User: Which surface of the target does this antibody Fv cover? The target is a DUF768 domain-containing protein from an unclassified Hyphomicrobium.

Target: MSTRTTKFLTDWLRWHVVGRVASAEDIPALAAKCLHDAWSEGISRYDLEGAVGSLEDCIREGLLQVKK

Starting Fv: VH: QVQLVQSGAEVKKPGSSVKVSCKASGGTLRIFAVGWVRQAPGQGLEWVGSVFSPLDTTNYARKFQGRVTITADKSSNIAYMELTSLRFEDTAVYYCARGFVFFDDDSDDPIYGGMFVWGQGTTVTVSS VL: QSALTQPPSASGSPGQSVTISCTGTYNDIGRHNYVSWYQQHAGKVPKLMIFEVSNRPSGVPDRFSGSKSGNTASLTVSGLQAEDEADYYCSSYDRSERVTVFGGGTKLTVL

Predicted complex (target, then binder):
Amino acid sequence: MSTRTTKFLTDWLRWHVVGRVASAEDIPALAAKCLHDAWSEGISRYDLEGAVGSLEDCIREGLLQVKK
Amino acid sequence: QVQLVQSGAEVKKPGSSVKVSCKASGGTLRIFAVGWVRQAPGQGLEWVGSVFSPLDTTNYARKFQGRVTITADKSSNIAYMELTSLRFEDTAVYYCARGFVFFDDDSDDPIYGGMFVWGQGTTVTVSS
Amino acid sequence: QSALTQPPSASGSPGQSVTISCTGTYNDIGRHNYVSWYQQHAGKVPKLMIFEVSNRPSGVPDRFSGSKSGNTASLTVSGLQAEDEADYYCSSYDRSERVTVFGGGTKLTVL
Repeated sequence: MSTRTTKFLTDWLRWHVVGRVASAEDIPALAAKCLHDAWSEGISRYDLEGAVGSLEDCIREGLLQVKK
Repeated sequence: QVQLVQSGAEVKKPGSSVKVSCKASGGTLRIFAVGWVRQAPGQGLEWVGSVFSPLDTTNYARKFQGRVTITADKSSNIAYMELTSLRFEDTAVYYCARGFVFFDDDSDDPIYGGMFVWGQGTTVTVSS
Repeated sequence: QSALTQPPSASGSPGQSVTISCTGTYNDIGRHNYVSWYQQHAGKVPKLMIFEVSNRPSGVPDRFSGSKSGNTASLTVSGLQAEDEADYYCSSYDRSERVTVFGGGTKLTVL
């Protein structure tokens, strides 16, 4: 797994998922925004999913971590 | 809901080894670090070490280096902590915990900021 | 020995506020914002109350707040309630040792 891609994704999840009020209905929008932000950094969907598998499942797991 | 379920209590002799397991349910270990924290009877929390499996990065507290190995099996969602050359003072409850990592600009080392989910603890007793 | 110094005990009456300090160094508190606070009731597992100095996880009451000044982090519990009686641990990243460290813990008593 690329260190650059891993750092991008962990920082992105920190800012957009951890400690935020969000739900499963937000996952498609969060995934779309993640891909957009990643593209701005030169990181493709292929790079992200090579690192973590399904991006949407990764976001779902992040939301489950912070559930009340 | 994510739960961490740890293996059962262990009674060990000095000089032996113990391997404690920590299985995640309701999620995977893909982007999260698993940390291990111990608590001796009547004492505070003490960091043992961690694994961040996306990068195969481990960090061990200095006092455990050479005696501890922490691993994660992403396919089974199980993390392990093995502690060797057991001493009487290793008697403690061993917790696994899971949380997000941070990176700073100076290094590729994962930094563990907060552990959101904790296992129930595994009592390890070292006695002769 | 604990890398982070906490008072061994603190107390307050119901409805009052109590502040627990956590003092370290530049390399473990002053330099960055990775301080966390954990609550542990007797016989129970620790629970994350505060992360990144001042953020509350979902489900933690807003009467728990965190702050930092210099090399000292603080946990403030306002509107103190009986169920707040527990041990409290601060935690941070020690940049010089490159590991997580904990404070020695503070036993909070509600009078």

Reply: It covers a largely helical face, with hydrophobic Leu13, Val18 and Val52 alongside charged Lys7, Arg14 and Glu61. The heavy chain makes most of the contacts, while the light chain reaches target Arg14, Val18 and Lys67. Numbering is sequential along each chain. All structures and outcomes here are computed predictions, plausible but unverified by measurement.

User: Is a gain, a loss or no change predicted from heavy-chain Phe103Trp + Asp108Ser?

Reply: A gain, making this the current lead. Heavy-chain Trp103 keeps the contact with target Lys7, adds Thr6 and hydrogen-bonds to Thr10, which a phenylalanine ring cannot do. Heavy-chain Ser108 gives up a salt bridge to Lys7. The pose also shifts, and heavy-chain Arg98 gains a hydrogen bond to target Glu61's backbone. Neither change can be credited alone.

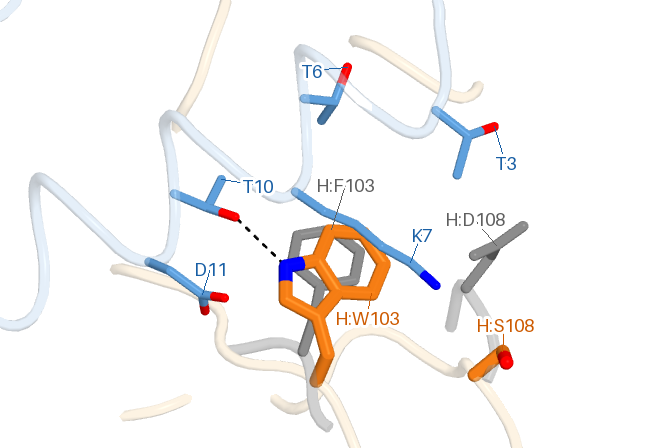
Heavy-chain Phe103Trp + Asp108Ser near target Thr6, Lys7 and Thr10, with old side chains gray, new ones orange and target residues blue. The close-ups each come from a single predicted structure, whose polar contacts are dashed; the text counts only contacts that most of the models share.

User: Would heavy-chain Gly26Asn + Ile31Thr + Phe32Asn be expected to bind less well than the current lead?

Reply: Yes, far less well in the prediction. In the lead, heavy-chain Ile31 nestles among target Leu9, Thr10, Leu13, Val52 and Cys58. Heavy-chain Phe32 rests on target Glu61 and Gly62, while Gly26 of the same loop only grazes Glu61. The variant cannot be placed reliably, but smaller polar side chains probably suit this largely hydrophobic patch poorly.

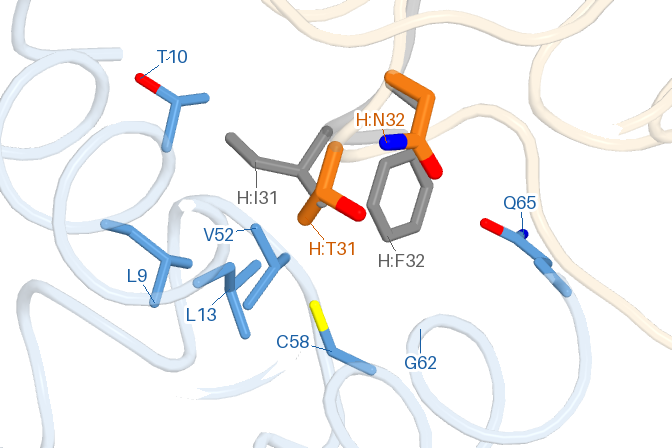
Heavy-chain Ile31Thr + Phe32Asn near target Leu9, Leu13, Val52 and Gly62.

User: What is the predicted effect of heavy-chain Thr28Ala + Pro54Gly + light-chain Ser58Phe?

Reply: Negative. In the lead, heavy-chain Thr28 meets target Glu61, heavy-chain Pro54 touches target Met1, and light-chain Ser58 hydrogen-bonds to target Gly19's backbone. The changes remove two hydroxyls and may loosen a loop, but without a trustworthy pose the cause stays open.

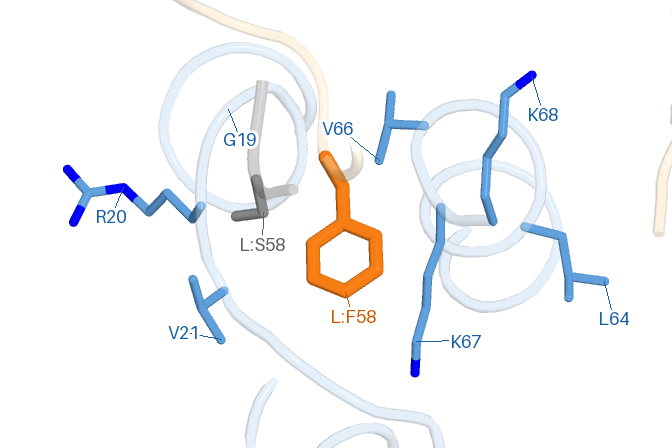
Light-chain Ser58Phe near target Gly19, Arg20 and Val21.

User: Should I prioritize heavy-chain Phe100Tyr when choosing binders to make?

Reply: Yes, predicted binding rises greatly, and this becomes the current lead. The ring keeps target Val18 and trades Leu13 for Arg14. Tyrosine's polar tip may suit the surroundings of that arginine, though no new hydrogen bond appears. Heavy-chain Trp103 even loses its contacts with target Thr6 and Thr10, so the contacts do not explain the size of the gain.

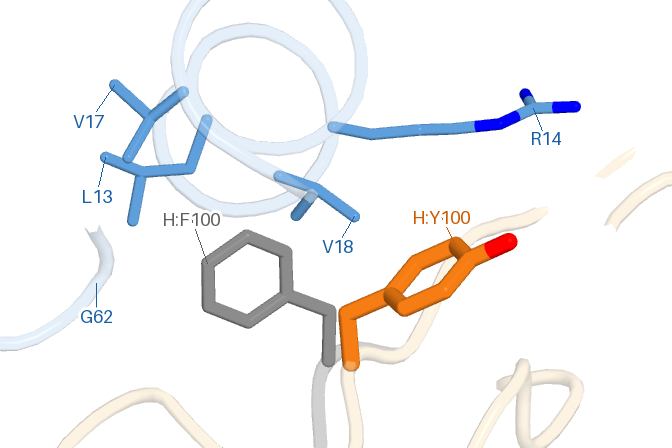
Heavy-chain Phe100Tyr near target Leu13, Arg14 and Val18.

User: Judge heavy-chain Gly26Tyr + Phe32Glu: does modelled binding drop?

Reply: Yes, it is predicted to drop sharply. Heavy-chain Phe32 lies against target Leu13 and Gly62, whereas glutamate only brushes Glu61 and Gly62. Losing the ring and bringing like charges together are plausible costs. Heavy-chain position 26 barely reaches Glu61 either way.

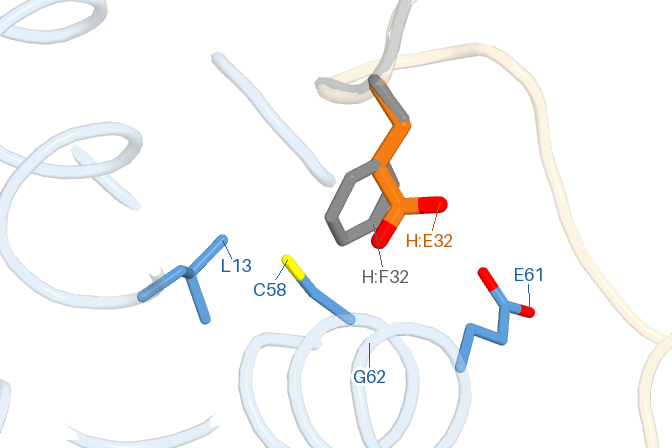
Heavy-chain Phe32Glu near target Leu13, Glu61 and Gly62.

User: Gain, loss or no change from heavy-chain Gly27Thr + Phe32Tyr?

Reply: A predicted gain, and both changes carry forward. Where glycine hardly touches target Glu61, heavy-chain Thr27 hydrogen-bonds to it through both backbone and side chain. Heavy-chain Tyr32 preserves the ring's contacts with target Leu13 and Gly62 and adds a hydrogen bond to the Cys58 backbone. Either change could be responsible.

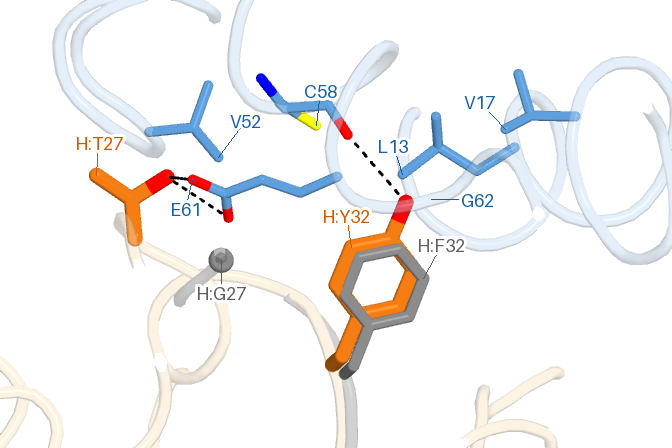
Heavy-chain Gly27Thr + Phe32Tyr near target Leu13, Cys58, Glu61 and Gly62.

User: Would heavy-chain Thr27Val + Tyr100Arg bind less well than the current lead?

Reply: Yes, it is predicted to bind far less well, and no dependable pose emerges. Valine lacks the hydroxyl that heavy-chain Thr27 offers target Glu61. Arginine replaces the ring lying against target Arg14 and Val18 with a positive charge, which Arg14 may repel.

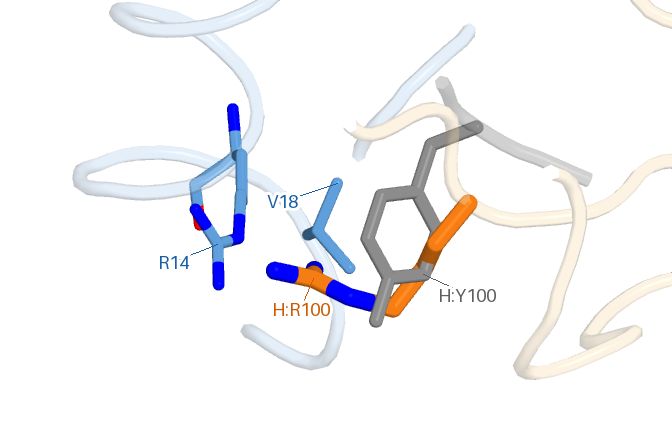
Heavy-chain Tyr100Arg, laid onto the earlier design's pose, near target Arg14 and Val18.

User: Briefly, what is the effect of heavy-chain Phe102Tyr on binding?

Reply: Strongly negative, by prediction. Both rings lean on target Arg14. Elsewhere, light-chain Phe51 and Ser58 each lose a contact with target Gly19, while heavy-chain Trp103 regains target Thr6 and Thr10. The added hydroxyl seems poorly tolerated here, although the local contacts do not show why.

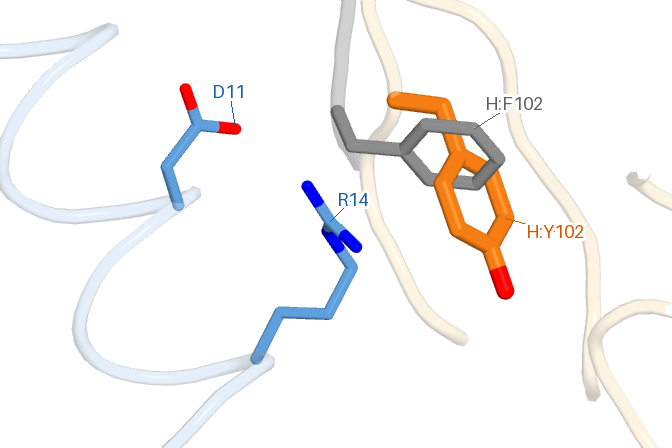
Heavy-chain Phe102Tyr near target Asp11 and Arg14.

User: Does heavy-chain Gly26Leu + Phe52Tyr + Arg98Tyr deserve priority?

Reply: No, deprioritize it, as computed binding falls steeply. Heavy-chain position 26 still grazes target Glu61, position 52 still covers target Thr6 and Thr10, and position 98 still bonds to the Glu61 backbone. Other binder residues lose contacts with target Met1, Thr6 and Gly19 and gain one with Cys58. That suggests a disturbed fit without identifying the change behind it.

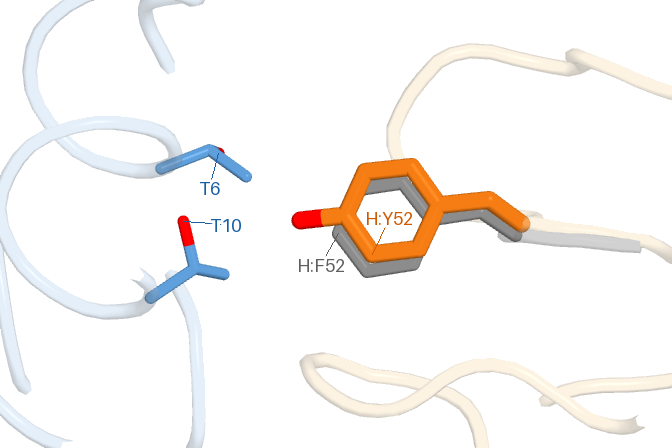
Heavy-chain Phe52Tyr near target Thr6 and Thr10.

User: Judge heavy-chain Arg30Ser + Tyr100Leu + Phe116Asp: does binding drop?

Reply: Yes, predicted binding drops a long way. In the lead, these three residues respectively touch target Val52; Arg14 and Val18; and Val18, Gly19 and Leu64. The variant's placement is uncertain, but removing two aromatic rings around Val18 and introducing a charge there is probably costly.

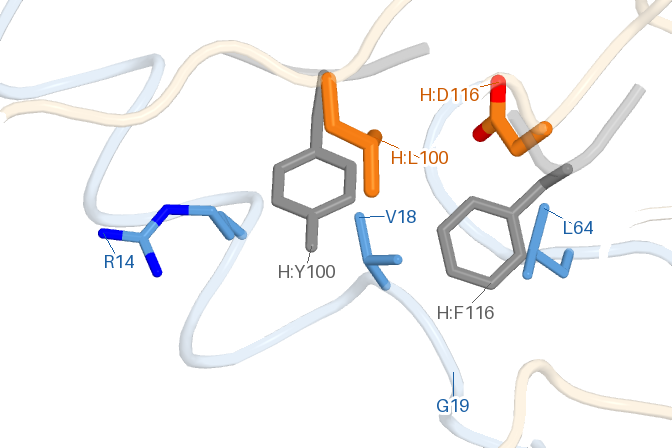
Heavy-chain Tyr100Leu + Phe116Asp near target Arg14, Val18, Gly19 and Leu64.

User: Gain, loss or no change from heavy-chain Tyr32Phe + Phe102Ile + light-chain Ser58Tyr?

Reply: A predicted gain, so this is now the current lead. Light-chain Tyr58 loses serine's side-chain bond to target Gly19 and its Arg20 contact, but keeps the backbone pairing with Gly19, stays against Val21 and hydrogen-bonds to Lys67. Heavy-chain Ile102 still meets target Arg14. Heavy-chain Phe32 keeps target Gly62 while losing Leu13 and the Cys58 bond, and heavy-chain Trp103 bonds to target Thr10 again. Tyrosine's longer reach may help, but the changes are not separated.

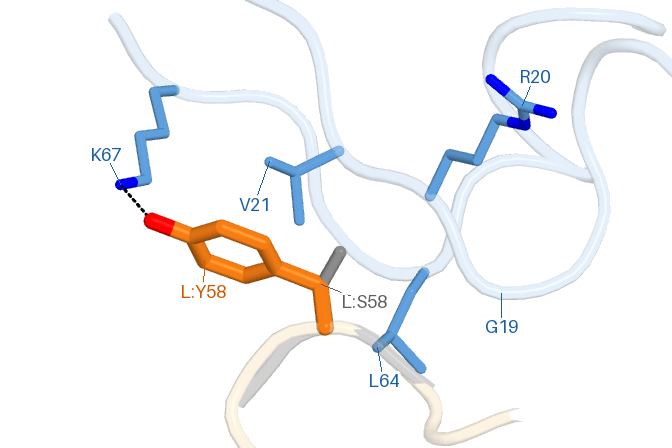
Light-chain Ser58Tyr near target Gly19, Val21 and Lys67.

User: Would heavy-chain Leu55Phe + Tyr100Phe + Val101Arg bind less well than that lead?

Reply: Yes, much weaker binding is expected. Heavy-chain Phe55 touches target Thr6 as well as Thr3, but heavy-chain Phe100 loses target Arg14. Heavy-chain Val101 sits against target Thr10, whereas arginine only skims Thr10 and the like-charged Arg14. The result fits the earlier preference for Tyr100, though the other changes may contribute.

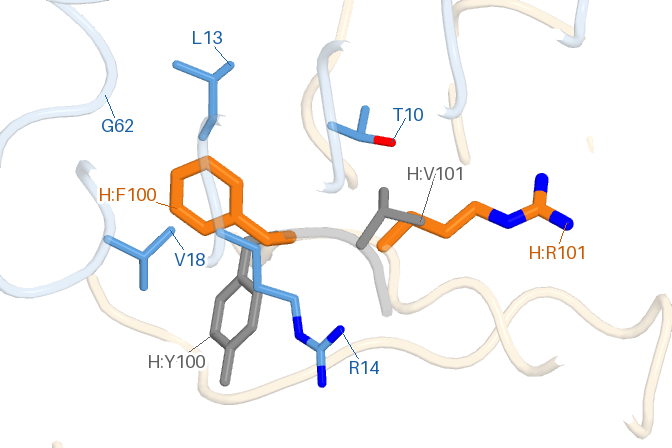
Heavy-chain Tyr100Phe + Val101Arg near target Thr10, Arg14 and Val18.

User: In short, what is the effect of heavy-chain Ile31Val + Phe32Leu + light-chain Phe51Leu?

Reply: Very negative in the prediction, with no reliable pose. In the lead, heavy-chain Ile31 fits against target Leu9, Thr10, Leu13 and Val52, heavy-chain Phe32 covers target Gly62, and light-chain Phe51 covers target Val18 and Gly19. Every replacement is hydrophobic but smaller, suggesting that size and shape matter at one or more of these sites.

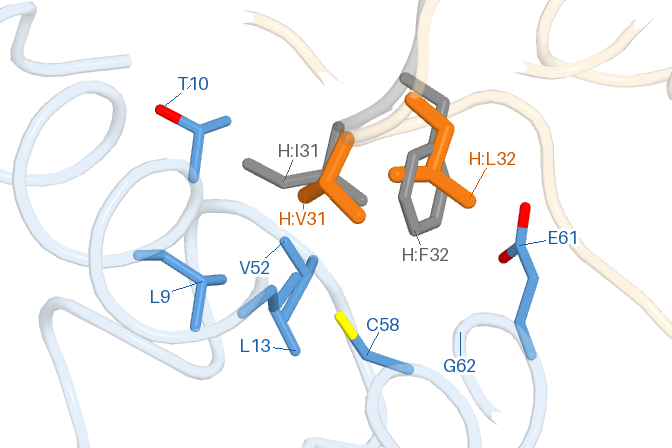
Heavy-chain Ile31Val + Phe32Leu near target Leu9, Leu13, Val52 and Gly62.

User: Should I prioritize heavy-chain Thr28Val + light-chain Pro57Asn?

Reply: No, modelled binding falls. Heavy-chain position 28 loses its backbone hydrogen bond to target Glu61, and heavy-chain Ile31 trades target Thr10 and Val52 for Cys58. Light-chain position 57 makes little contact either way, yet neighbouring Tyr58 loses its backbone pairing with target Gly19. The original residues may help hold their loops in shape.

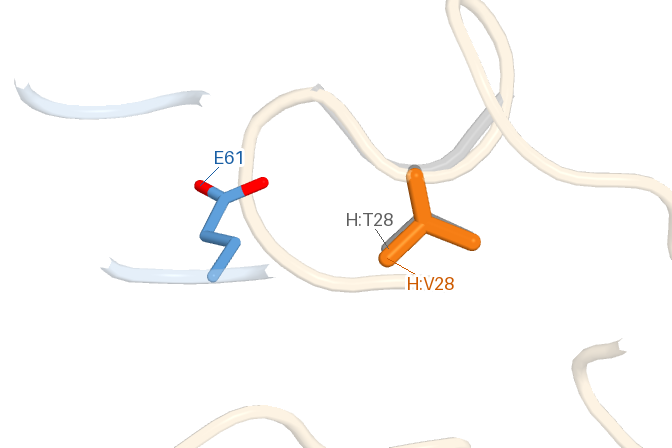
Heavy-chain Thr28Val near target Glu61.

User: Judge heavy-chain Ile102Phe + light-chain Tyr58Ser + light-chain Thr100Val: does binding drop?

Reply: Yes, it is predicted to drop. Light-chain Ser58 recovers its side-chain bond to target Gly19 and its Arg20 contact but loses the bond to Lys67. Heavy-chain Phe102 keeps target Arg14, while neighbouring Trp103 loses its bond to target Thr10. Light-chain position 100 has no steady contact in either form. This supports keeping heavy-chain Ile102 and light-chain Tyr58 together, without isolating either.

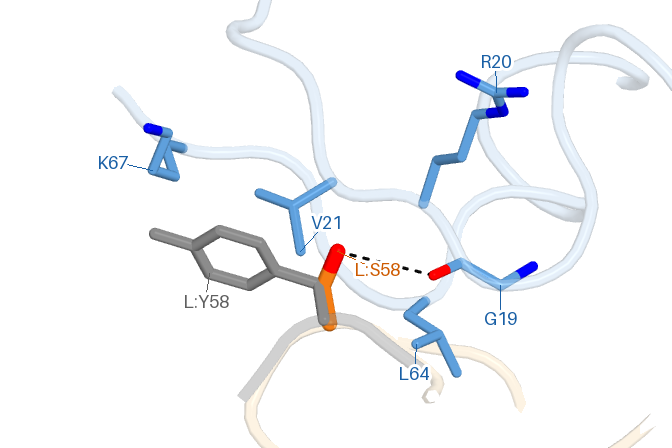
Light-chain Tyr58Ser near target Gly19, Arg20, Val21 and Lys67.

User: Which design comes out best overall?

Reply: The one carrying heavy-chain Gly27Thr + Phe100Tyr + Phe102Ile + Phe103Trp + Asp108Ser and light-chain Ser58Tyr. It is predicted to bind far better than the starting Fv, with a confidently modelled interface.

Final Fv: VH: QVQLVQSGAEVKKPGSSVKVSCKASGTTLRIFAVGWVRQAPGQGLEWVGSVFSPLDTTNYARKFQGRVTITADKSSNIAYMELTSLRFEDTAVYYCARGYVIWDDDSSDPIYGGMFVWGQGTTVTVSS VL: QSALTQPPSASGSPGQSVTISCTGTYNDIGRHNYVSWYQQHAGKVPKLMIFEVSNRPYGVPDRFSGSKSGNTASLTVSGLQAEDEADYYCSSYDRSERVTVFGGGTKLTVL

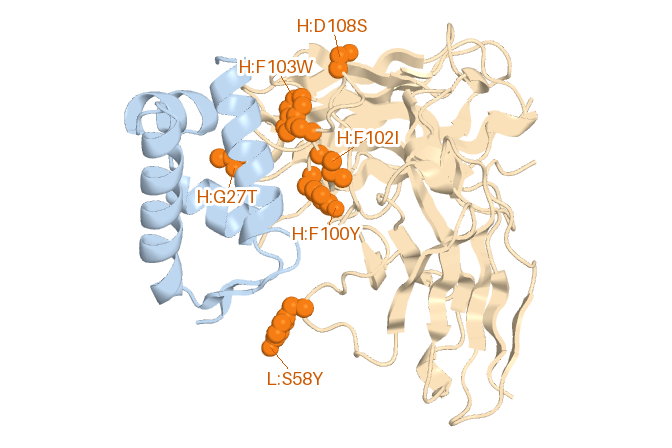
The whole final complex, with the target pale blue, the binder pale orange and side chains that differ from the start as orange spheres.

User: What does this target want from a binder?

Reply: The predictions favor full-sized hydrophobic side chains on its nonpolar patches: heavy-chain Ile31 against target Leu9, Leu13 and Val52, phenylalanine or tyrosine at heavy-chain 32 over target Gly62, and heavy-chain Phe116 with light-chain Phe51 over target Val18 and Gly19. Around target Arg14, the clearest preference is for heavy-chain Tyr100, accompanied by a nonpolar residue at heavy-chain 102 and a salt bridge from light-chain Glu52.

They also favor hydrogen-bond partners around those patches: heavy-chain Thr27, Thr28 and Arg98 for target Glu61, heavy-chain Trp103 for target Thr10, and light-chain Tyr58 for target Gly19 and Lys67.

They argue against tyrosine at heavy-chain 102, shrinking the hydrophobic anchors, and placing charges at heavy-chain 32, 100, 101 or 116. Only the phenylalanine-to-tyrosine comparisons at heavy-chain 100 and 102 rest on single changes, so the other preferences are less certain.